The starting design is a helical minibinder of 63 residues that lays its first and third helices against an N-acetyltransferase from Brevibacterium. All the structures and outcomes here are computed predictions, and none is an experimental measurement.

Starting binder: NIEQLEENFNLFGEVFAMLIKDDGKEKEFKKLKEAFNKAKSEKEAEKVLKELIQFLKELLKSQ

Target: MRPGAILPFVRCRSPEPRDRRRREPAPMNSPHDGVDIARLPPQEVVEASHELNDVQRHAFAVEAALIGDYRIPQLGESAELLIAKSLTWHVAWTKTAIVAAIAYSDIGSSLEVDRLFVAPSWHRRGLARRLILSLGSGPIDVSTGRENQPARWLYESLGFSHLDDTEALPSLWLSRYQRQGRPPVPTLHR

Predicted complex (target, then binder):
Amino acid sequence: MRPGAILPFVRCRSPEPRDRRRREPAPMNSPHDGVDIARLPPQEVVEASHELNDVQRHAFAVEAALIGDYRIPQLGESAELLIAKSLTWHVAWTKTAIVAAIAYSDIGSSLEVDRLFVAPSWHRRGLARRLILSLGSGPIDVSTGRENQPARWLYESLGFSHLDDTEALPSLWLSRYQRQGRPPVPTLHR
Amino acid sequence: NIEQLEENFNLFGEVFAMLIKDDGKEKEFKKLKEAFNKAKSEKEAEKVLKELIQFLKELLKSQ
Repeated sequence: MRPGAILPFVRCRSPEPRDRRRREPAPMNSPHDGVDIARLPPQEVVEASHELNDVQRHAFAVEAALIGDYRIPQLGESAELLIAKSLTWHVAWTKTAIVAAIAYSDIGSSLEVDRLFVAPSWHRRGLARRLILSLGSGPIDVSTGRENQPARWLYESLGFSHLDDTEALPSLWLSRYQRQGRPPVPTLHR
Repeated sequence: NIEQLEENFNLFGEVFAMLIKDDGKEKEFKKLKEAFNKAKSEKEAEKVLKELIQFLKELLKSQ
């Protein structure tokens, strides 16, 4: 079962364009909102595993409330199990904390999103949208609880198509979504 | 078991605190917390936990 844990994009104020003279140490690229997004190397995922798990648990508690069912595996997942899946992670962080993350694997034909979560106090600021966009323009597969209307609206707003619904547990349905990759590069101007 | 129920209640309580900036609903949460603390069985404690989850669901829908 692969629940998604995302609240809807409320219109968010875009970060100002990055000032390009930054140096020492690599500061956040969007200083006016204080949140930067980066891929986290595997060693750093291990080091951050407890912080990631804490953010995940709170975010999936919101999804559990939205669907009315707390049988979501991520609510009980340990930090050790979280890193055992060897996923690729992009995180959104402030100067002091990770506030959102997306984890995925490359299955050849697409990226398969395993989880996407935003700390509840950081919902409605466009972080889930920014994390999805950070995966690039290729094909993406993702699932979320059928009752998680905010996540469904988010995926639809980003060009994902609803494929079908599957019953992951008795009376617990997931909606599957797919974004097709972008078309090949447009014809050259000569 | 009761330890898992308490951990879950605390988790959903933390989510409530994160979602409510101006806390017109704090009185309702306090009643749920008192009821959870007074529960005399795992079944009664789980009932209160489910009430908290339903309360959060309603808050999320109203936002």

On the binder's first helix, Leu11, Glu14, Val15 and Met18 gather around target His58, while Phe12 reaches target Ala61, Ala64 and Tyr70. On its third helix, Glu46, Lys50 and Ile53 also meet Tyr70, which lies in a loop, and Lys57 and Leu60 cover a helical patch of target Val62, Ala65 and Leu66. Each variant is made from, and compared with, the best design so far, called the template.

The first variant, F12Y, adds a hydroxyl to the ring lying against target Ala61, Ala64 and Tyr70. It comes out behind in the prediction. Tyr12 donates a hydrogen bond to the Ala61 backbone but leaves Ala64, and binder Glu46 loses its bond to Tyr70. The new bond may not repay the cost of accommodating a polar group here.

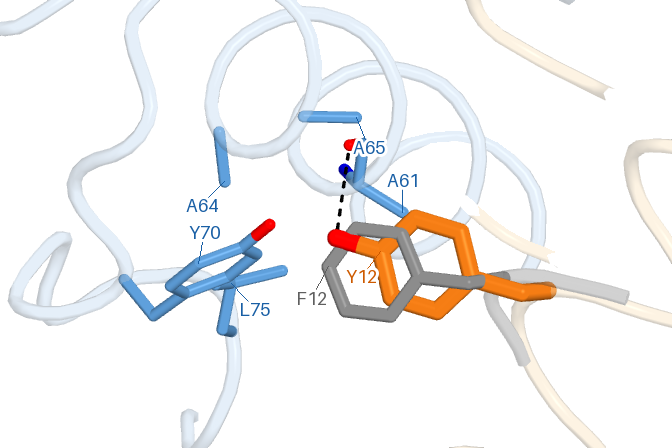
F12Y beside target Ala61, Ala64 and Tyr70, with the old side chain gray, the new one orange and target residues blue. In every panel, a dashed line is a polar contact in that particular model; the description keeps to bonds found in a majority of the models.

F12V changes the same ring, alongside L56Q and L60I on the third helix. Binder Leu56 only grazes target Ala65, whereas Leu60 rests on target Val62 and Leu66. Predicted binding is much weaker, and no reliable docked arrangement emerges. Lost nonpolar surface is a plausible cause, though the three mutations cannot be separated.

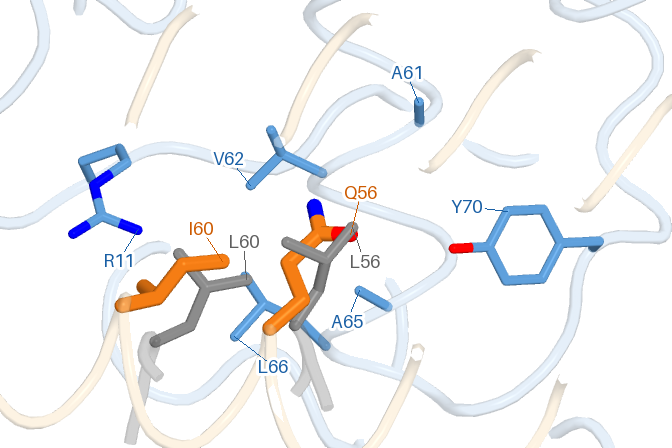
L60I and L56Q near target Val62, Ala65 and Leu66.

N10K and V15L both fall on the first helix, where Asn10 has no lasting partner and Val15 touches target His58. This variant comes out ahead in the prediction and becomes the template. Leu15 reaches target Ala61, Val62 and Pro120, and binder Leu11 picks up target Leu75. Since Lys10 stays free, the leucine's longer reach is the likelier explanation, although it is not tested alone.

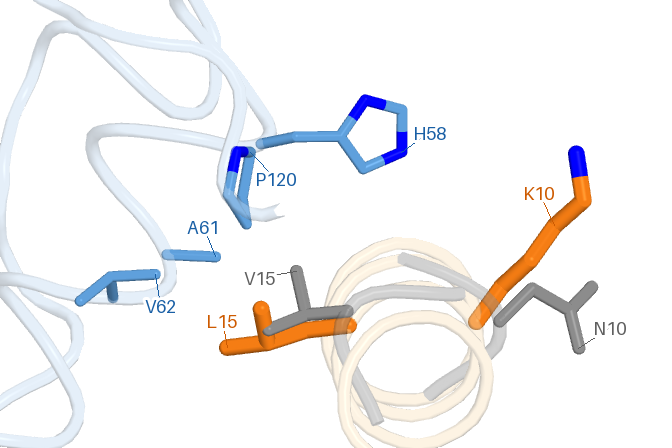
V15L and N10K with target His58, Ala61, Val62 and Pro120.

N8Y replaces a first-helix asparagine that just brushes target Tyr70. Predicted binding is stronger, and the mutation is carried forward. Tyr8 lies against target Tyr70, Leu75 and Gly76, although binder Leu15 lets go of target Pro120. The broad ring probably covers a largely nonpolar surface that the short amide leaves exposed.

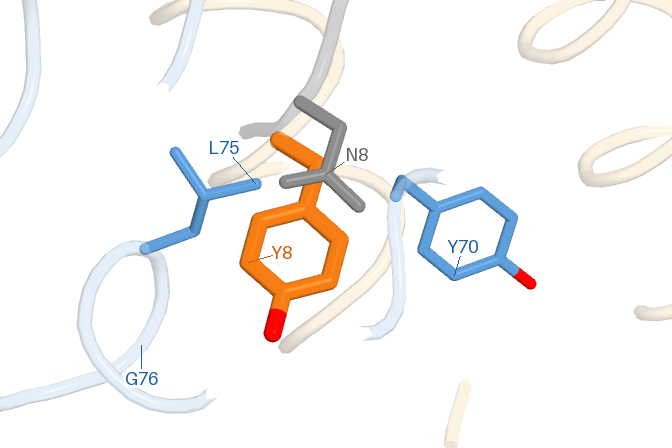
N8Y beside target Tyr70, Leu75 and Gly76.

The next variant combines F12V, I53R and L56I. In this template Phe12 touches target Ala61, Ala64, Tyr70 and Leu75, binder Ile53 meets target Gly68 and Tyr70, and binder Leu56 skims target Ala65. The combination falls far behind in the prediction and cannot be placed with confidence. Removing the ring or bringing a long, charged arginine against the loop could each be responsible.

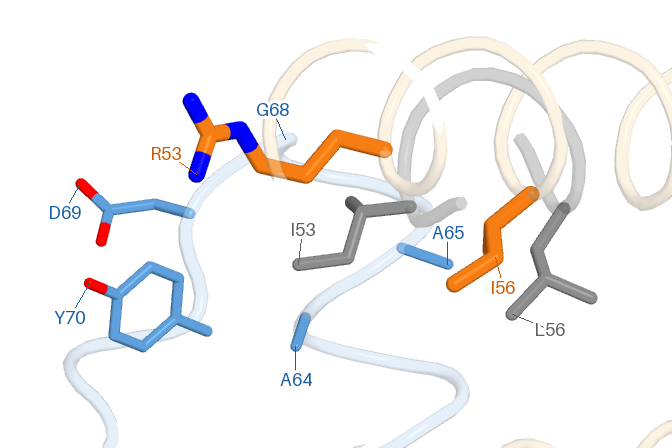
I53R and L56I laid onto the earlier design's pose, near target Ala65, Gly68 and Tyr70.

I53Y and L56M alter the same third-helix positions, one facing target Gly68 and Tyr70, the other at the edge of Ala65. Predicted binding is far weaker. The new side chains keep those partners, but binder Phe12 loses target Ala64 and Tyr70, and binder Lys50 also loses Tyr70. A bulky residue at 53 may crowd its neighbors off the target, which shows why contacts away from a mutation deserve checking.

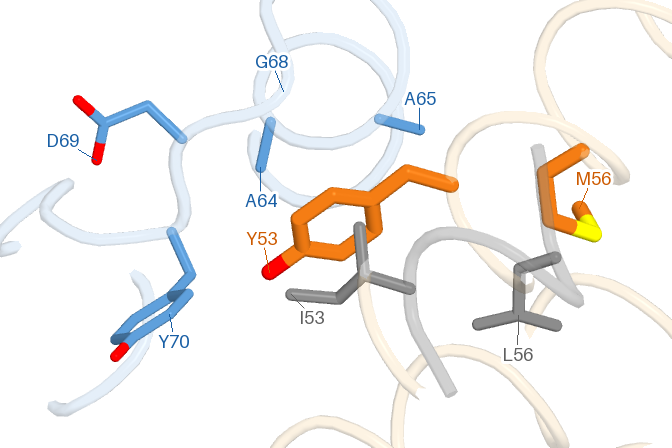
I53Y and L56M with target Ala65, Gly68 and Tyr70.

L11F and K57Q change one residue on each contacting helix: Leu11 sits against target Arg57, His58 and Ala61, and binder Lys57 against target Ala65. The pair comes out well behind in the prediction. Phe11 loses Ala61 and binder Met18 leaves His58, even as Gln57 bonds to the backbone of target Leu66 and binder Glu7 forms a salt bridge with target Arg57. Such polar gains, which compete with water, may not offset poorer packing.

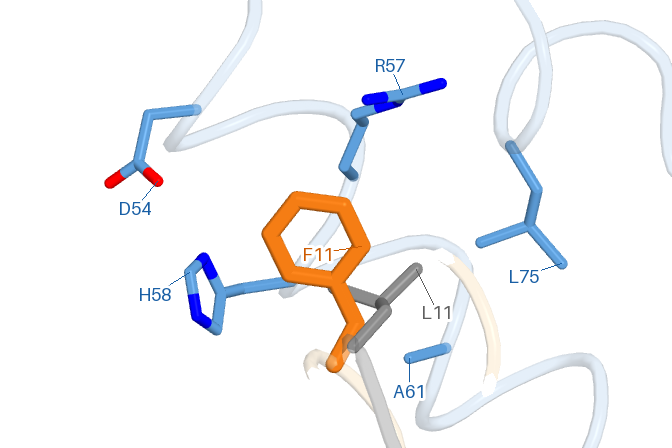
L11F beside target Arg57, His58 and Ala61.

F12E puts a carboxylate in place of the ring nestled among target Ala61, Ala64, Tyr70 and Leu75. Predicted binding weakens sharply, with no dependable placement of the binder. This single mutation isolates position 12: glutamate presumably gives up the ring's packing and would have to shed water to enter a nonpolar site.

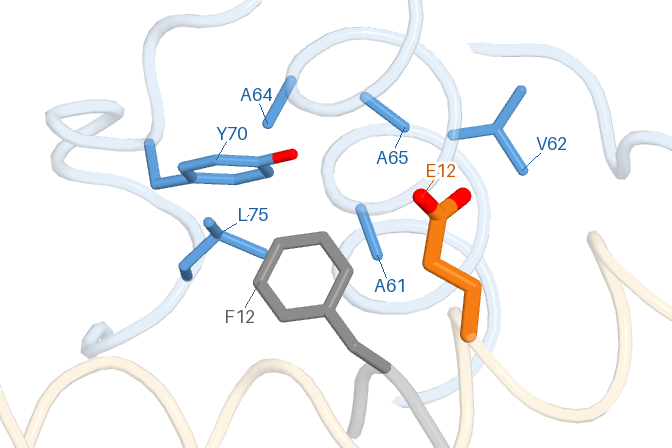
F12E among target Ala61, Ala64, Tyr70 and Leu75.

K57T and L60K lie toward the end of the third helix, where Lys57 touches target Ala65 and Leu60 covers target Val62 and Leu66. The prediction puts this variant far behind. Thr57 bonds to the Ala65 backbone and binder Tyr8 to that of target Gly76, but Lys60 finds no stable partner. Uncovering the nonpolar patch is the likely cost.

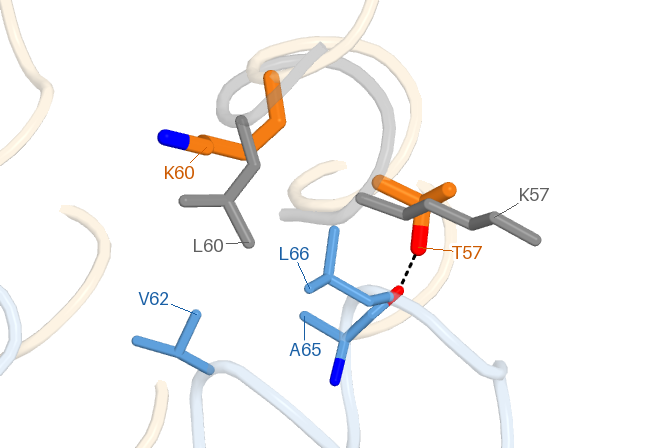
K57T and L60K near target Val62, Ala65 and Leu66.

E14V, E46V and L60R come together next. Binder Glu14 hydrogen-bonds to target His58, Glu46 bonds to and leans on target Tyr70, and Leu60 lies over target Val62 and Leu66. Predicted binding is much weaker, and the complex is too uncertain to interpret. Valine side chains cannot make those bonds, and arginine probably suits the nonpolar patch poorly.

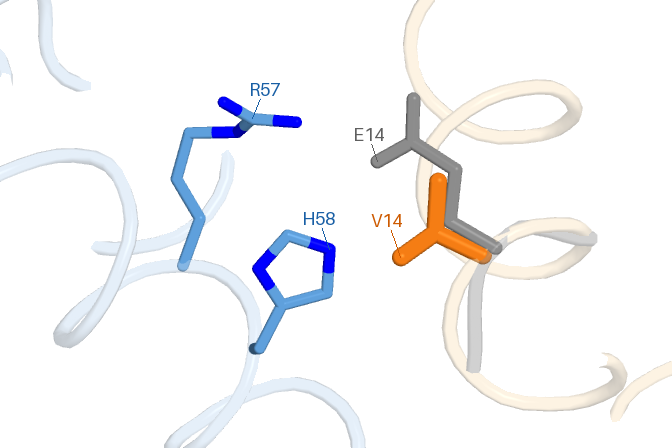
E14V laid onto the earlier design's pose, beside target Arg57 and His58.

Y8V and E14Y take away the tyrosine against target Tyr70, Leu75 and Gly76 and install one where Glu14 bonds to target His58. The variant lands far behind in the prediction, without a trustworthy bound structure. That fits the earlier benefit of Tyr8, though Tyr14 may do harm of its own.

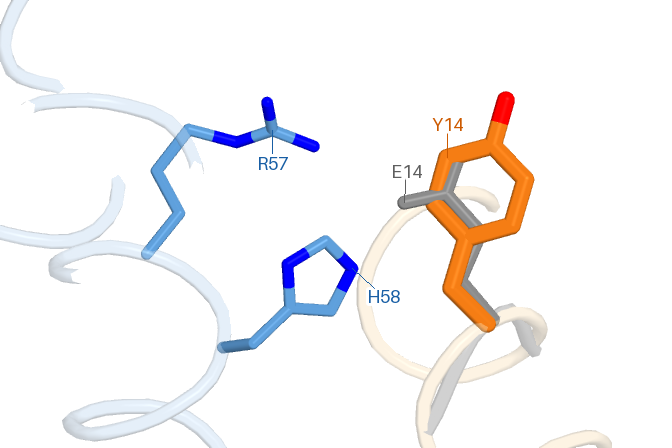
E14Y laid onto the earlier design's pose, with target Arg57 and His58.

L15V, D23A and I53V each shorten a side chain. Leu15 contacts target Ala61 and Val62, binder Asp23 on the first helix has no regular partner, and Ile53 contacts target Gly68 and Tyr70. Predicted binding is stronger, and all three enter the template. Val15 now meets target His58 and Ala61, and Val53 meets target Gly68 and Asp69. Binder Leu5 gains target Tyr70 and Phe16 gains target Ala61 and Val62, while binder Met18 and Lys57 lose contacts. Smaller residues may let the helices settle differently. The return to valine suggests that the preference at 15 depends on its surroundings, or that the accompanying mutations matter more.

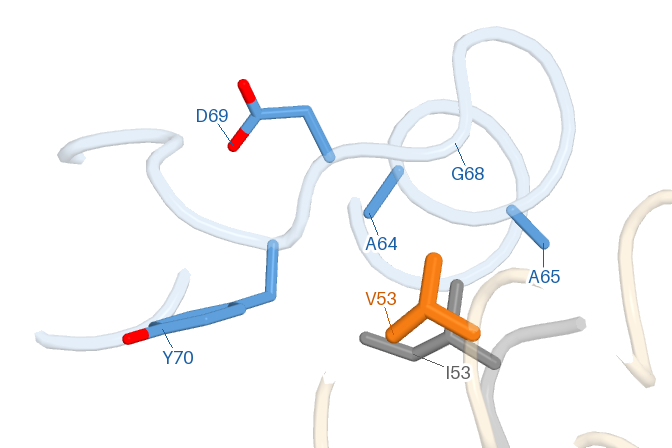
I53V beside target Gly68, Asp69 and Tyr70.

F16M exchanges the first-helix ring now resting on target Ala61, Val62 and Ala65 for a flexible chain. It comes out far behind in the prediction, and the binder's position becomes uncertain. Methionine is also nonpolar, so the ring's breadth and rigidity appear to matter.

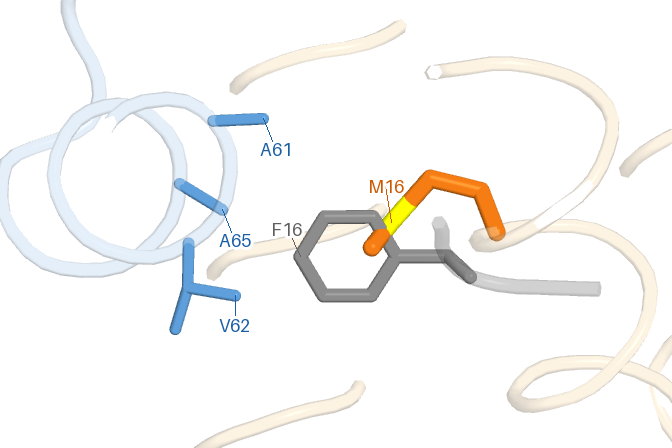
F16M laid onto the earlier design's pose, near target Ala61, Val62 and Ala65.

I2R and M18P change two first-helix residues that have no persistent contact in this template. The variant comes out ahead in the prediction, and both mutations are kept. Arg2 remains free, Pro18 lightly brushes target Arg11 and Cys12, and binder Lys57 regains target Ala65. Proline can bend a helix, but these small contact changes do not clearly explain the gain.

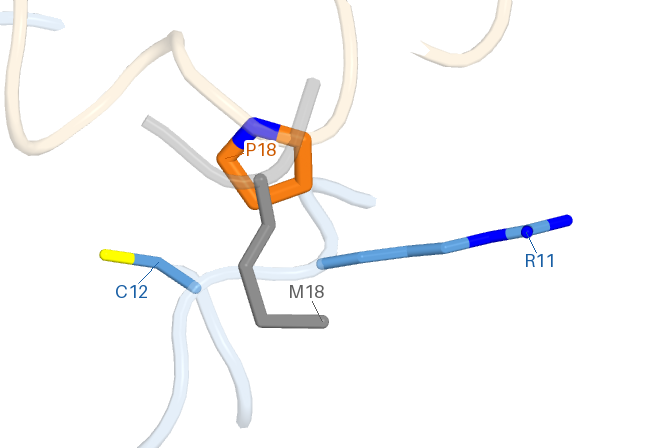
M18P near target Arg11 and Cys12.

V15I, P18W and L49M follow. Val15 touches target His58 and Ala61, Pro18 lies at the fringe of target Arg11 and Cys12, and Leu49 on the third helix meets target Tyr70. Predicted binding is far weaker. Trp18 reaches target Cys12 and Arg13 and Met49 keeps Tyr70, but Ile15 loses Ala61, and binder Glu46 and Lys50 both part from Tyr70. Added bulk may shift the binder, trading central contacts for peripheral ones.

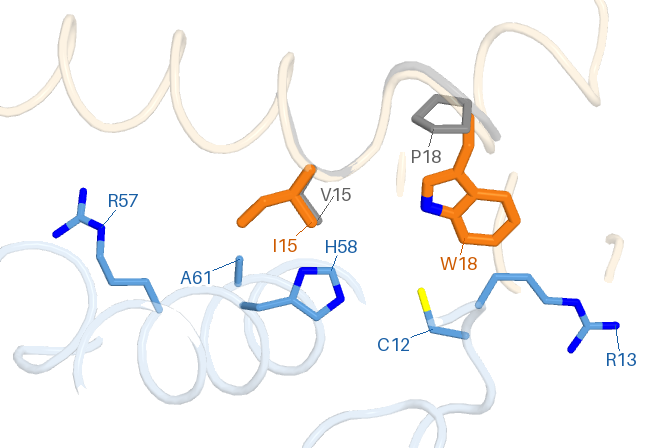
V15I and P18W near target Cys12, Arg13, His58 and Ala61, with the old binder laid onto the new pose.

F12Y and F16M are now paired, with binder Phe12 against target Ala61, Ala64 and Tyr70, and Phe16 against target Val62 and Ala65. Together they fall well behind in the prediction. Tyr12 adds target Leu75 and a bond to the Tyr70 backbone, but Met16 holds only Val62, and binder Gln54 loses its bond to the backbone of target Gly68. Each mutation was unfavorable alone, and tyrosine's extra contacts apparently do not rescue the pair.

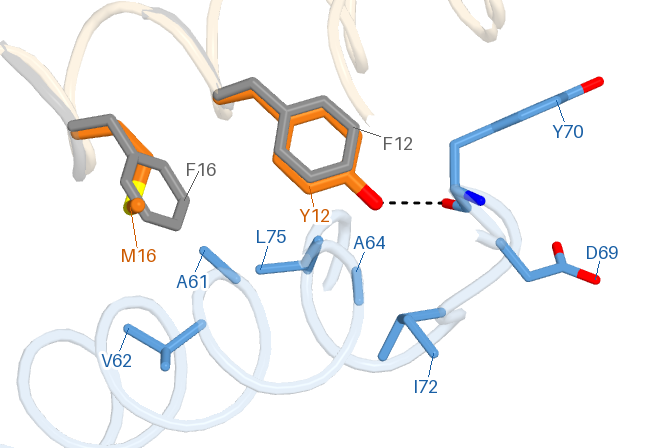
F12Y and F16M near target Ala61, Val62, Tyr70 and Leu75, with the old binder laid onto the new pose.

K57L replaces a binder lysine that lies along target Ala65 and Ile67 and forms a salt bridge with target Glu147. Predicted binding is weaker. Leu57 touches only target Leu66. Lysine probably serves twice here, packing with its carbon chain and pairing with its charged tip.

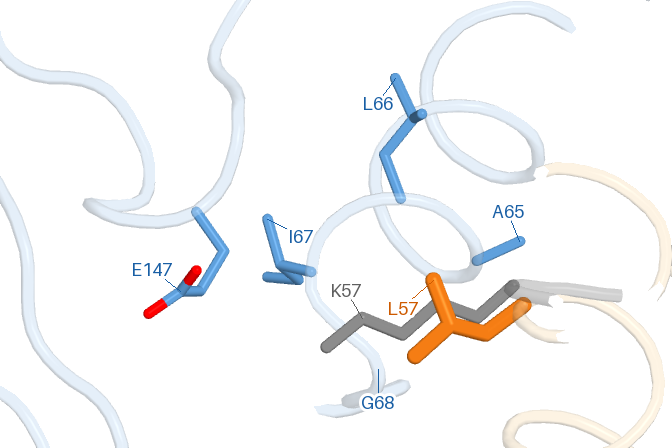
K57L with target Ala65, Leu66, Ile67 and Glu147.

The best design is therefore the template carrying I2R, N8Y, N10K, M18P, D23A and I53V, with position 15 back at valine. Its predicted binding is much stronger than that of the start, and its interface is modelled with confidence.

Best design: NREQLEEYFKLFGEVFAPLIKDAGKEKEFKKLKEAFNKAKSEKEAEKVLKELVQFLKELLKSQ

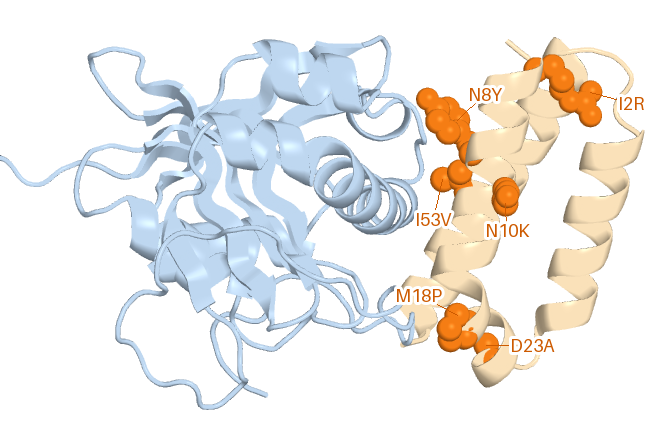
The whole final complex, with the target pale blue, the binder pale orange and side chains that differ from the start as orange spheres.

The predictions favor a binder that covers the target's helical face from His58 to Leu66 and surrounds Tyr70 in the adjoining loop. The clearest evidence, from single mutations, supports aromatic rings on the first helix: Tyr8 over target Tyr70, Leu75 and Gly76, Phe12 against target Ala61, Ala64 and Tyr70, and Phe16 on target Val62 and Ala65. A single mutation also supports lysine over leucine at binder position 57, near target Glu147.

Combined mutations suggest, less firmly, leucine at binder positions 11 and 60 and modest aliphatic residues at 15 and 53. In the final model, binder Leu5, Glu46, Leu49 and Lys50 complete the enclosure of target Tyr70, while Asp22 pairs with target Arg11 and Gln54 bonds to the backbone of target Gly68.

The predictions disfavor replacing those rings, especially with a hydroxyl-bearing or negatively charged residue at binder position 12, and they disfavor variants with a bulky residue at 53 or a positive charge at 60. They also argue against accepting a new hydrogen bond or edge contact at the expense of close packing on target Ala61, Val62 and Tyr70.